Interviewer: How does a small helical protein grip a surface that mixes exposed aromatic and aliphatic side chains with charged ones? That is the problem posed by this site on a bacterial polymerase nucleotidyl transferase domain-containing protein.

The target sequence is: MDKAKIETILKELKERLTEIYGEDLIEIVLYGSYARGEASEDSDIDIFVLLKKVKNPFKERQKFAQIVWELSLKNDIVISALPVEYEQFQNKSLPIFCQAREEGVMI

The starting binder, an 81-residue minibinder, is: QSVSKEKKKRLLRRYISRARRLSEDNEEAFEKLEKALDGSDDDDDDDIIAMVIELIEALVEDGNAEAASFLYDVLFHLLNQ

Structure prediction before any mutation:
């Protein structure tokens, strides 16, 4: 999938998430193979959805499950979108967070 | 509907496959789900939905939010088609 199409998908995702979260949406971070420029035809779009507060990540994910599925289906691509509390993303030493901070693309 | 049924089924399989790769357990349940999806016509959605719910519950108990998120997307689609 070309870079312009990915950017279009991510712009629509951000607009839809902003409608849900307003000010609670801090940032959307693209990571993984698309962020590194290494994506293939079978690559997923990997995203952290950084929110001010995440009490229960499973319940939080349900709030935007429809949006992710609609974009996935429309564009024939798997989207991995995980809600993460912004302070946790900034402060934890988990390798995936460190990689996203180093290589990630803020949307 | 503007998207073919085969395209939806392929996307469902890709989501299930991602969840399966992220799971350390539940291999038999995933195999049953994939077989049910592959062999299904539209009429078998209730059985597939039940299998997805059981897998989500198992993954949540395991603390595997990433795997469960892919199956929540599958469940949402099945409930809203």
């Amino acid at each position: 999938m070309d870079k312009a199409k990915i950017e279009t998908i991510l712009k629509e995702l951000k607009e839809r998430l902003t409608e849900i979260y307003g000010e609670d949406l801090i940032e959307i971070v693209l990571y993984g193979s698309y962020a590194r420029g290494e994506a293939s035809e079978d690559s997923d779009i990997d995203i952290f959805v950084l929110l001010k507060k995440v009490k229960n990540p499973f319940k939080e994910r349900q709030k935007f499950a429809q949006i992710v599925w609609e974009l996935s289906l429309k564009n024939d691509i798997v989207i991995s979108a995980l809600p993460v509390e912004y302070e946790q993303f900034q402060n934890k030493s988990l390798p995936i967070f460190c990689q996203a901070r180093e290589e990630g693309v803020m949307i | 509907q503007s998207v073919s049924k085969e395209k939806k089924k392929r996307l469902l399989r890709r989501y299930i496959s991602r969840a399966r790769r992220l799971s350390e357990d539940n291999e038999e349940a995933f195999e049953k789900l994939e077989k049910a999806l592959d062999g299904s016509d539209d009429d078998d959605d209730d059985d597939i939905i039940a299998m997805v719910i059981e897998l989500i519950e198992a993954l949540v108990e395991d603390g595997n939010a990433e795997a469960a998120s892919f199956l929540y997307d599958v469940l949402f689609h099945l409930l809203n088609q």

Designer: Oily groups need covering, while any polar group that gets buried needs a partner. All structures and binding effects here are computational predictions, with no experimental measurements behind them. The starting binder has no reliably modelled position on the target. It is our first incumbent, the best design so far, which each step modifies and is judged against.

Interviewer: Is R14K+Y72L tolerated without loss of affinity?

Designer: Yes, predicted affinity is about unchanged. In this variant, Lys14 on the binder's first helix forms a salt bridge with target Asp76 and rests against target Val78, while Leu72 on the fourth helix meets target Phe58. These contacts bring no clear gain, so the start remains the incumbent.

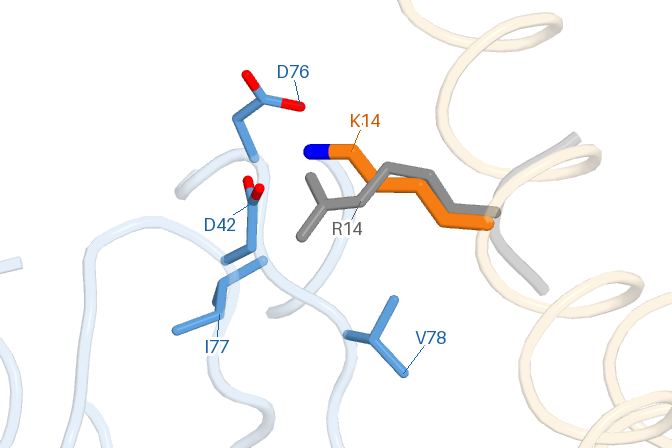
R14K near target Asp76 and Val78, with the old side chain gray, the new one orange and target residues blue. In every panel, a dashed line is a polar contact in that particular model; the text goes by what most predictions agree on, which may be fewer bonds.

Interviewer: How does K8A+H77G compare with the incumbent?

Designer: It is predicted to outperform it by far, and both changes are kept. Ala8 in the first helix and Gly77 in the fourth only graze target Trp69, with Ala8 also brushing target Leu73. Since they add so little contact, I infer that removing bulk lets their neighbors settle around Trp69. Neither change can be credited alone.

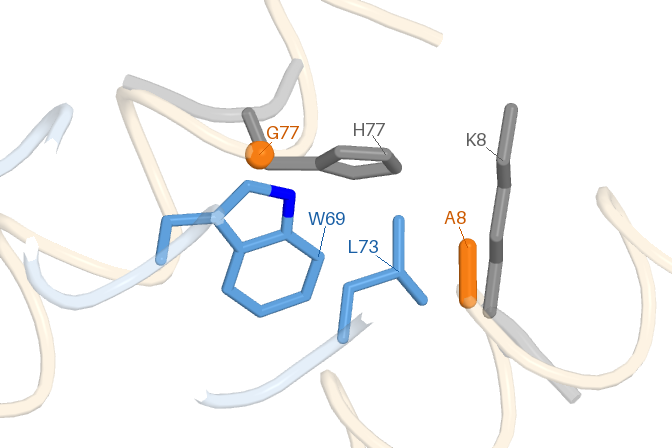
K8A+H77G beside target Trp69 and Leu73.

Interviewer: How does the R18I+F76M variant bind?

Designer: Far more weakly than the incumbent, by prediction, with no dependable placement. Binder Arg18, in the first helix, makes a salt bridge with target Asp44, hydrogen-bonds to the backbone of target Asp42 and lies against target Val78. Isoleucine cannot supply those polar bonds. Methionine also replaces binder Phe76, which leans on target Gln66 and Trp69, so the blame is unresolved.

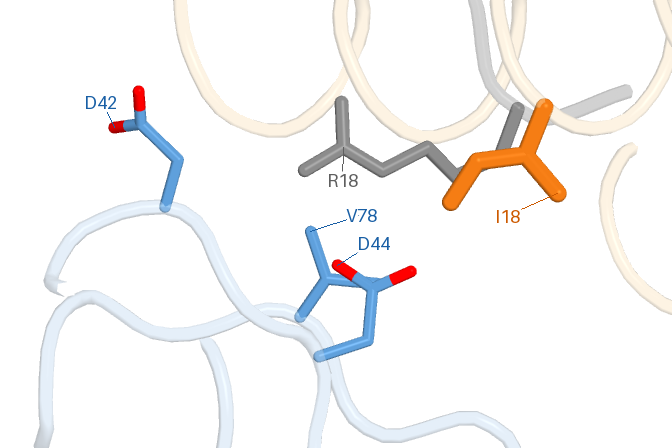
R18I near target Asp42, Asp44 and Val78.

Interviewer: After A8M+L11W, does the binder attach better?

Designer: No, it is expected to attach far less well, and its position becomes uncertain. Binder Leu11 nestles against target Trp69, Ser72 and Leu73, with Ala8 one helical turn away. Enlarging both plausibly crowds this patch, even though the new side chains are hydrophobic.

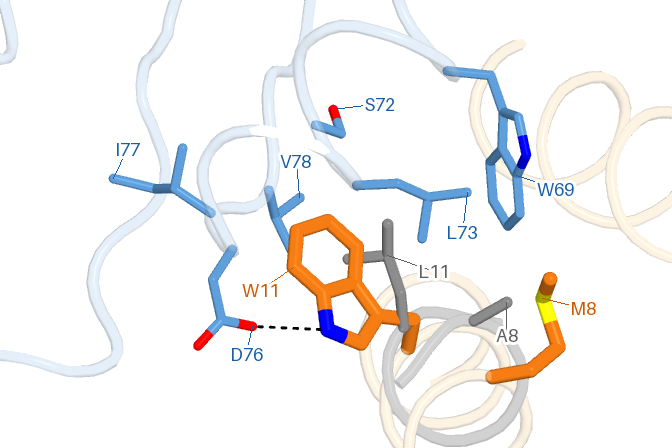
A8M+L11W near target Trp69, Ser72 and Leu73.

Interviewer: Does R18V+F76Y bind more tightly?

Designer: No, far less tightly in the prediction. Binder Val18 hardly reaches target Asp44 and Val78, and the arginine's salt bridge and hydrogen bond are gone. Binder Tyr76 keeps the phenylalanine's partners and adds target Ala65, though binder Tyr72 and Asp73 lose contacts nearby. Both variants lacking Arg18 fare badly, suggesting that the acidic loop favors a long, positive side chain, but both also alter position 76.

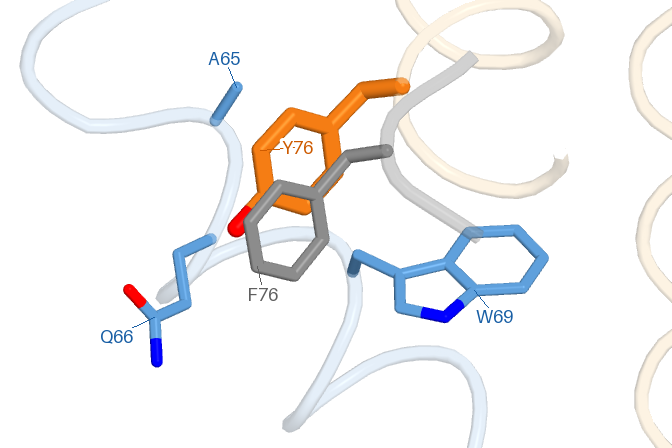
F76Y beside target Ala65, Gln66 and Trp69.

Interviewer: Is L11P+Y15E tolerated?

Designer: No, predicted affinity drops sharply, and no reliable arrangement emerges. Binder Tyr15 sits against target Trp69, Ser72 and Val78 and hydrogen-bonds to Ser72 and the backbone of target Ile79. Glutamate trades that ring for a negative charge close to acidic loops. Proline removes the leucine's packing and, lacking an amide hydrogen, may distort the first helix.

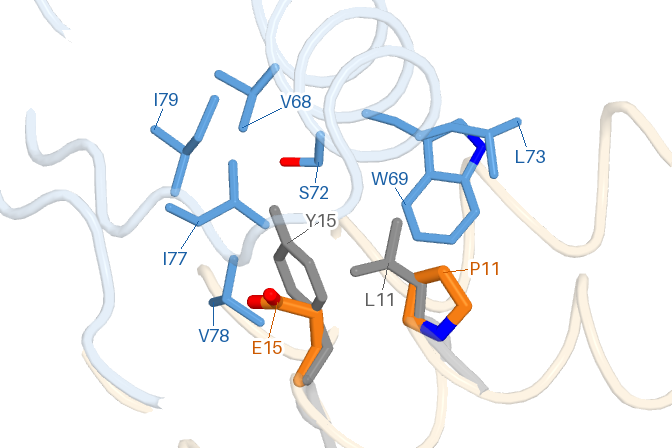
L11P+Y15E laid onto the incumbent's pose, near target Trp69, Ser72, Val78 and Ile79.

Interviewer: How does L11Y+D73N measure up?

Designer: It probably underperforms the incumbent by a wide margin, again without a trustworthy placement. Tyrosine, like tryptophan, may be too bulky for binder position 11. Meanwhile binder Asp73, in the fourth helix, pairs with target Arg61 and touches target Val68, and neutral asparagine cannot form that salt bridge. Either change could be responsible.

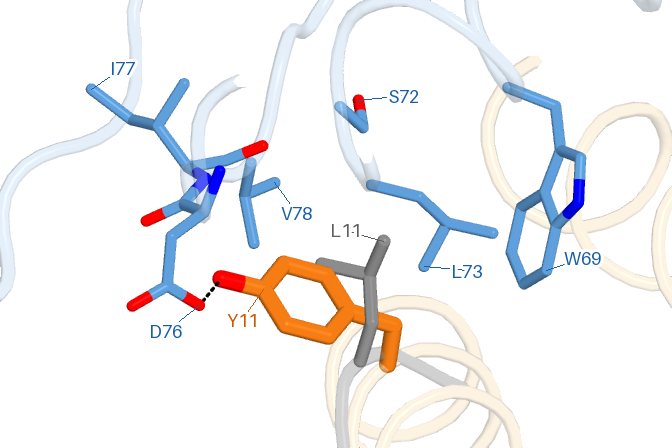
L11Y near target Trp69, Ser72 and Leu73.

Interviewer: How would you describe the binding of Y72L+F76T?

Designer: It is predicted to be far tighter, and this becomes the incumbent. Binder Tyr72 touches only target Gln62, with a hydrogen bond. Leucine gives up that bond but fits among target Phe58, Arg61, Gln62 and Ala65. The smaller Thr76 still meets target Gln66 and Trp69. Binder Ile56 now reaches target Phe58 and binder Asn80 hydrogen-bonds to target Gln66, while binder Ala65, Ser69 and Asp73 lose some packing. The fourth helix seems to reseat itself. Y72L brings no gain in the first step, so its value may depend on the accompanying changes.

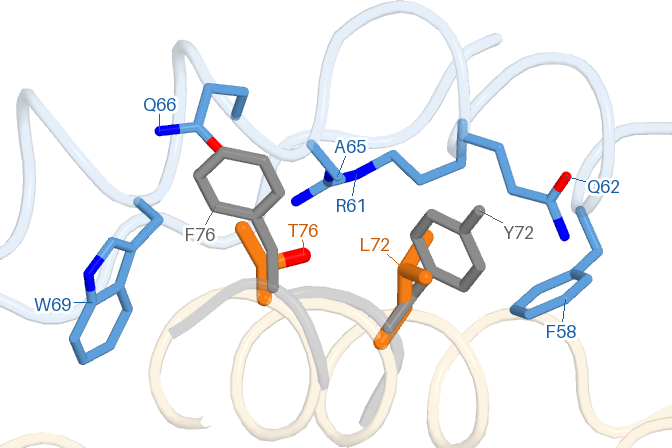
Y72L+F76T along target Phe58, Arg61, Gln62, Ala65, Gln66 and Trp69.

Interviewer: Does A65Y+E66R make it attach better than before?

Designer: Yes, it is modelled to attach better, and both changes carry forward. Binder Ala65, in the fourth helix, scarcely contacts target Pro57, whereas tyrosine covers both Pro57 and Phe58, rings that suit an aromatic partner. Arg66 keeps the glutamate's contact with target Leu82 and adds hydrogen bonds to target Tyr31 and Ser80. Binder Ser69 also regains target Arg61. The gain belongs to the pair.

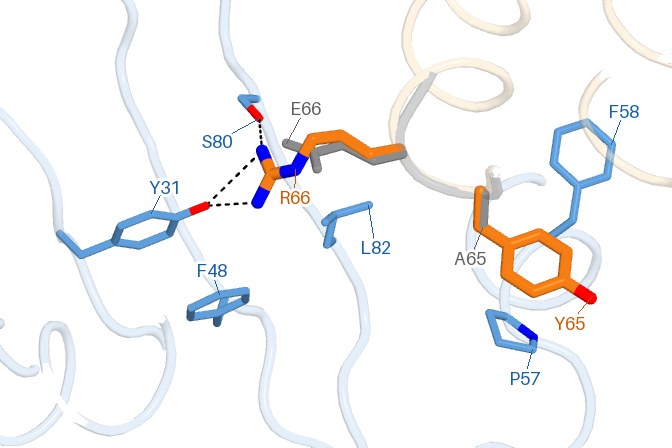
A65Y+E66R near target Tyr31, Pro57, Phe58, Ser80 and Leu82.

Interviewer: Does L11M+T76V bind more tightly than the incumbent?

Designer: No, about as tightly by prediction, so it is not kept. Binder Met11 holds target Trp69 and Ser72, exchanging Leu73 for Asp76 and Ile77. A flexible, unbranched chain seems to fit here. Binder Val76, close to threonine in shape, retains its partners and adds target Ala65.

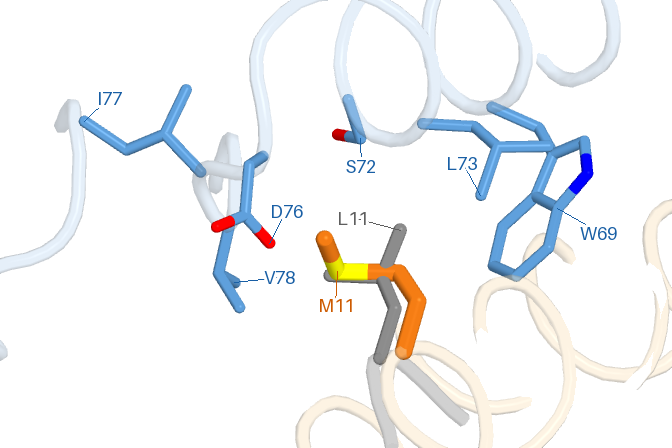
L11M among target Trp69, Ser72, Leu73, Asp76 and Ile77.

Interviewer: Can the binder take Y15R+G77H without losing affinity?

Designer: No, the predicted loss is large. Binder Arg15 still touches target Trp69 and Val78 and hydrogen-bonds to Ser72, but misses the Ile79 backbone. The restored His77 presses on target Trp69. Binder Arg14 loses its salt bridge and backbone bond to target Asp76, and binder Arg10 pairs with that aspartate instead. I infer that the first helix is displaced, by either change or both.

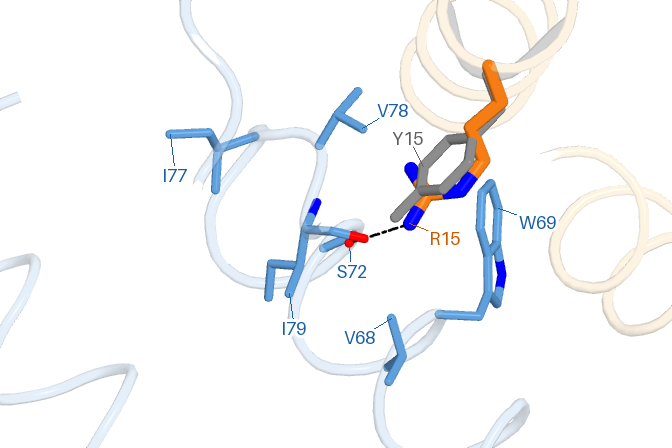
Y15R near target Trp69, Ser72, Val78 and Ile79.

Interviewer: What is your assessment of A8G+F70L?

Designer: It probably matches the incumbent, which stays. Binder Gly8 skims target Trp69 and Leu73 just as alanine does. In the fourth helix, Leu70 keeps target Ser80 but gives up the phenylalanine's contact with target Val78. Small gains elsewhere, including a salt bridge from binder Arg18 to target Asp46, may compensate.

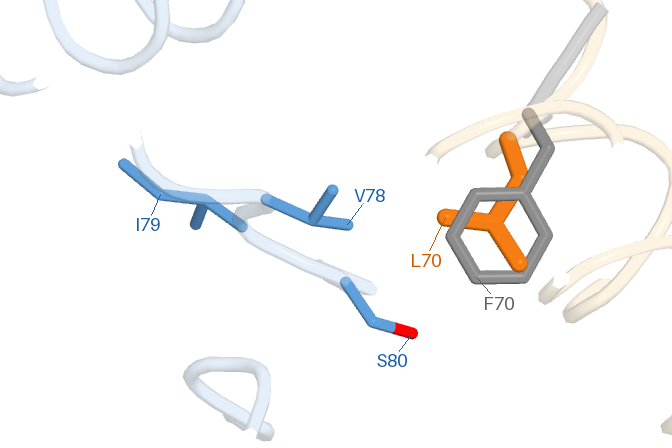
F70L beside target Val78, Ile79 and Ser80.

Interviewer: How does R14M+R66H bind by comparison?

Designer: Much as the incumbent does, according to the prediction, and it is set aside. Binder Met14 keeps target Val78 but loses both polar bonds to target Asp76, which binder Arg10 picks up with a salt bridge. His66 retains target Ser80 and Leu82 without the bond to Tyr31. Neither arginine looks essential, so the lost Arg14 bonds probably do not explain the previous loss with Y15R+G77H on their own.

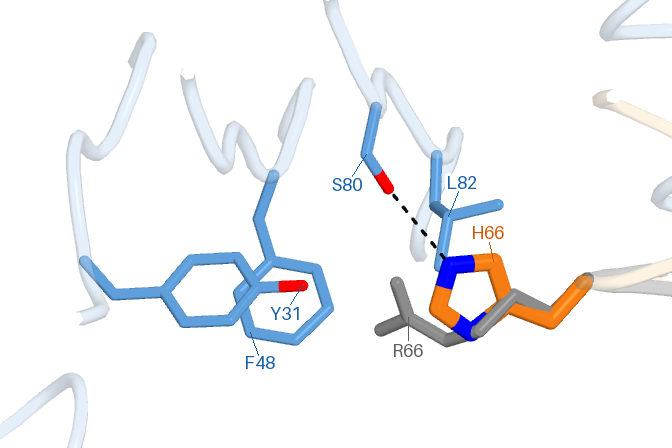
R66H near target Tyr31, Ser80 and Leu82.

Interviewer: With L12A+T76V, does it attach better?

Designer: No, it is expected to attach about as before, so the incumbent stands. Shortening binder Leu12 to alanine leaves only a glancing contact with target Trp69. Val76 again adds target Ala65, and binder Asp73 gains target Val68. Position 12 appears forgiving, and the threonine's hydroxyl at 76 seems dispensable.

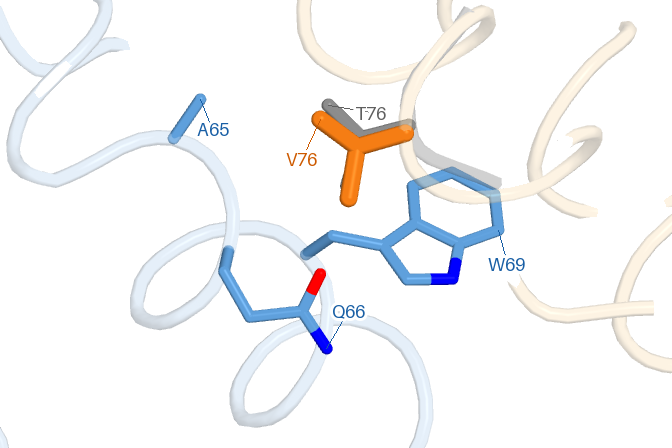
T76V beside target Ala65, Gln66 and Trp69.

Interviewer: Is binding tighter with Y15E+G77F?

Designer: No, it is computed to be far weaker. Binder Glu15 keeps only target Val78, losing the tyrosine's hydrogen bonds and its packing on Trp69 and Ser72. Binder Phe77 meets target Trp69, but binder Arg14 again lets go of target Asp76. Every variant replacing Tyr15 does badly, although each carries a second suspect change.

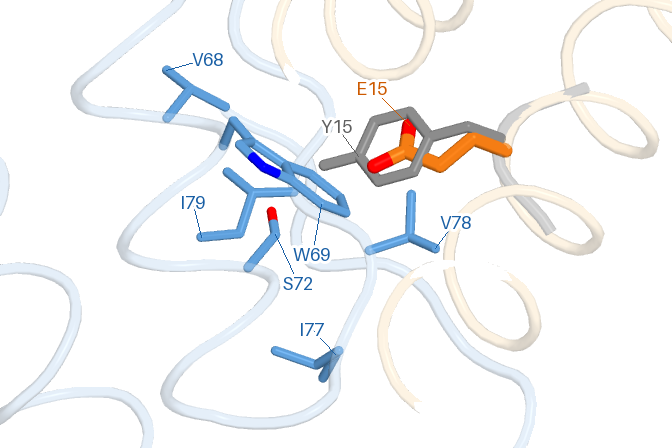
Y15E near target Trp69, Ser72, Val78 and Ile79.

Interviewer: Is affinity preserved with L11I+V60Y?

Designer: No, predicted affinity falls. Binder Ile11 touches the same target residues as leucine. In the third helix, Tyr60 keeps the valine's contact with target Phe58 and adds a hydrogen bond to target Asn56. Elsewhere binder Ser69 loses target Arg61, while binder Arg10 gains a salt bridge to target Asp76. These contacts do not readily explain the decline.

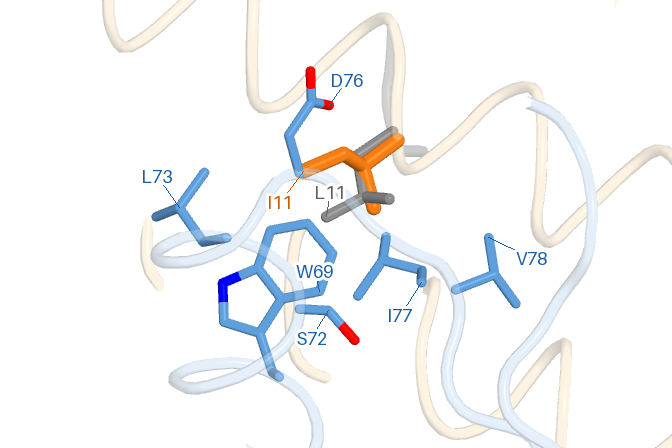
L11I among target Trp69, Ser72 and Leu73.

Interviewer: Which design comes out best overall?

Designer: The one carrying K8A+A65Y+E66R+Y72L+F76T+H77G. It is predicted to bind far better than the start, with a confidently modelled interface.

Its sequence is: QSVSKEKAKRLLRRYISRARRLSEDNEEAFEKLEKALDGSDDDDDDDIIAMVIELIEALVEDGNYRAASFLLDVLTGLLNQ

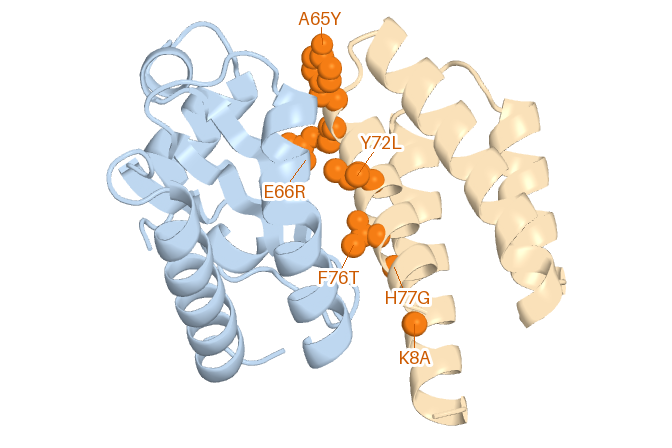
The whole final complex, with the target pale blue, the binder pale orange and side chains that differ from the start as orange spheres.

Interviewer: What does this target want from a binder?

Designer: The predictions favor covering two aromatic patches, though paired changes make single assignments inferences. Around target Trp69, they favor leucine or methionine at binder position 11, Tyr15 for packing and hydrogen bonding together, threonine or valine at 76, and very small residues at 8 and 77. Around target Phe58, they favor hydrophobic cover from binder Ile56, Val60, Tyr65 and Leu72.

Polar contacts complete the modelled interface: binder Arg18 with target Asp44, binder Asp73 with target Arg61, and arginine or histidine at binder position 66 with target Ser80. Binder positions 12, 14 and 70 allow some latitude. The predictions argue against aromatics or proline at 11, charged replacements for Tyr15, short hydrophobes at 18, and bulk at 8 or 77.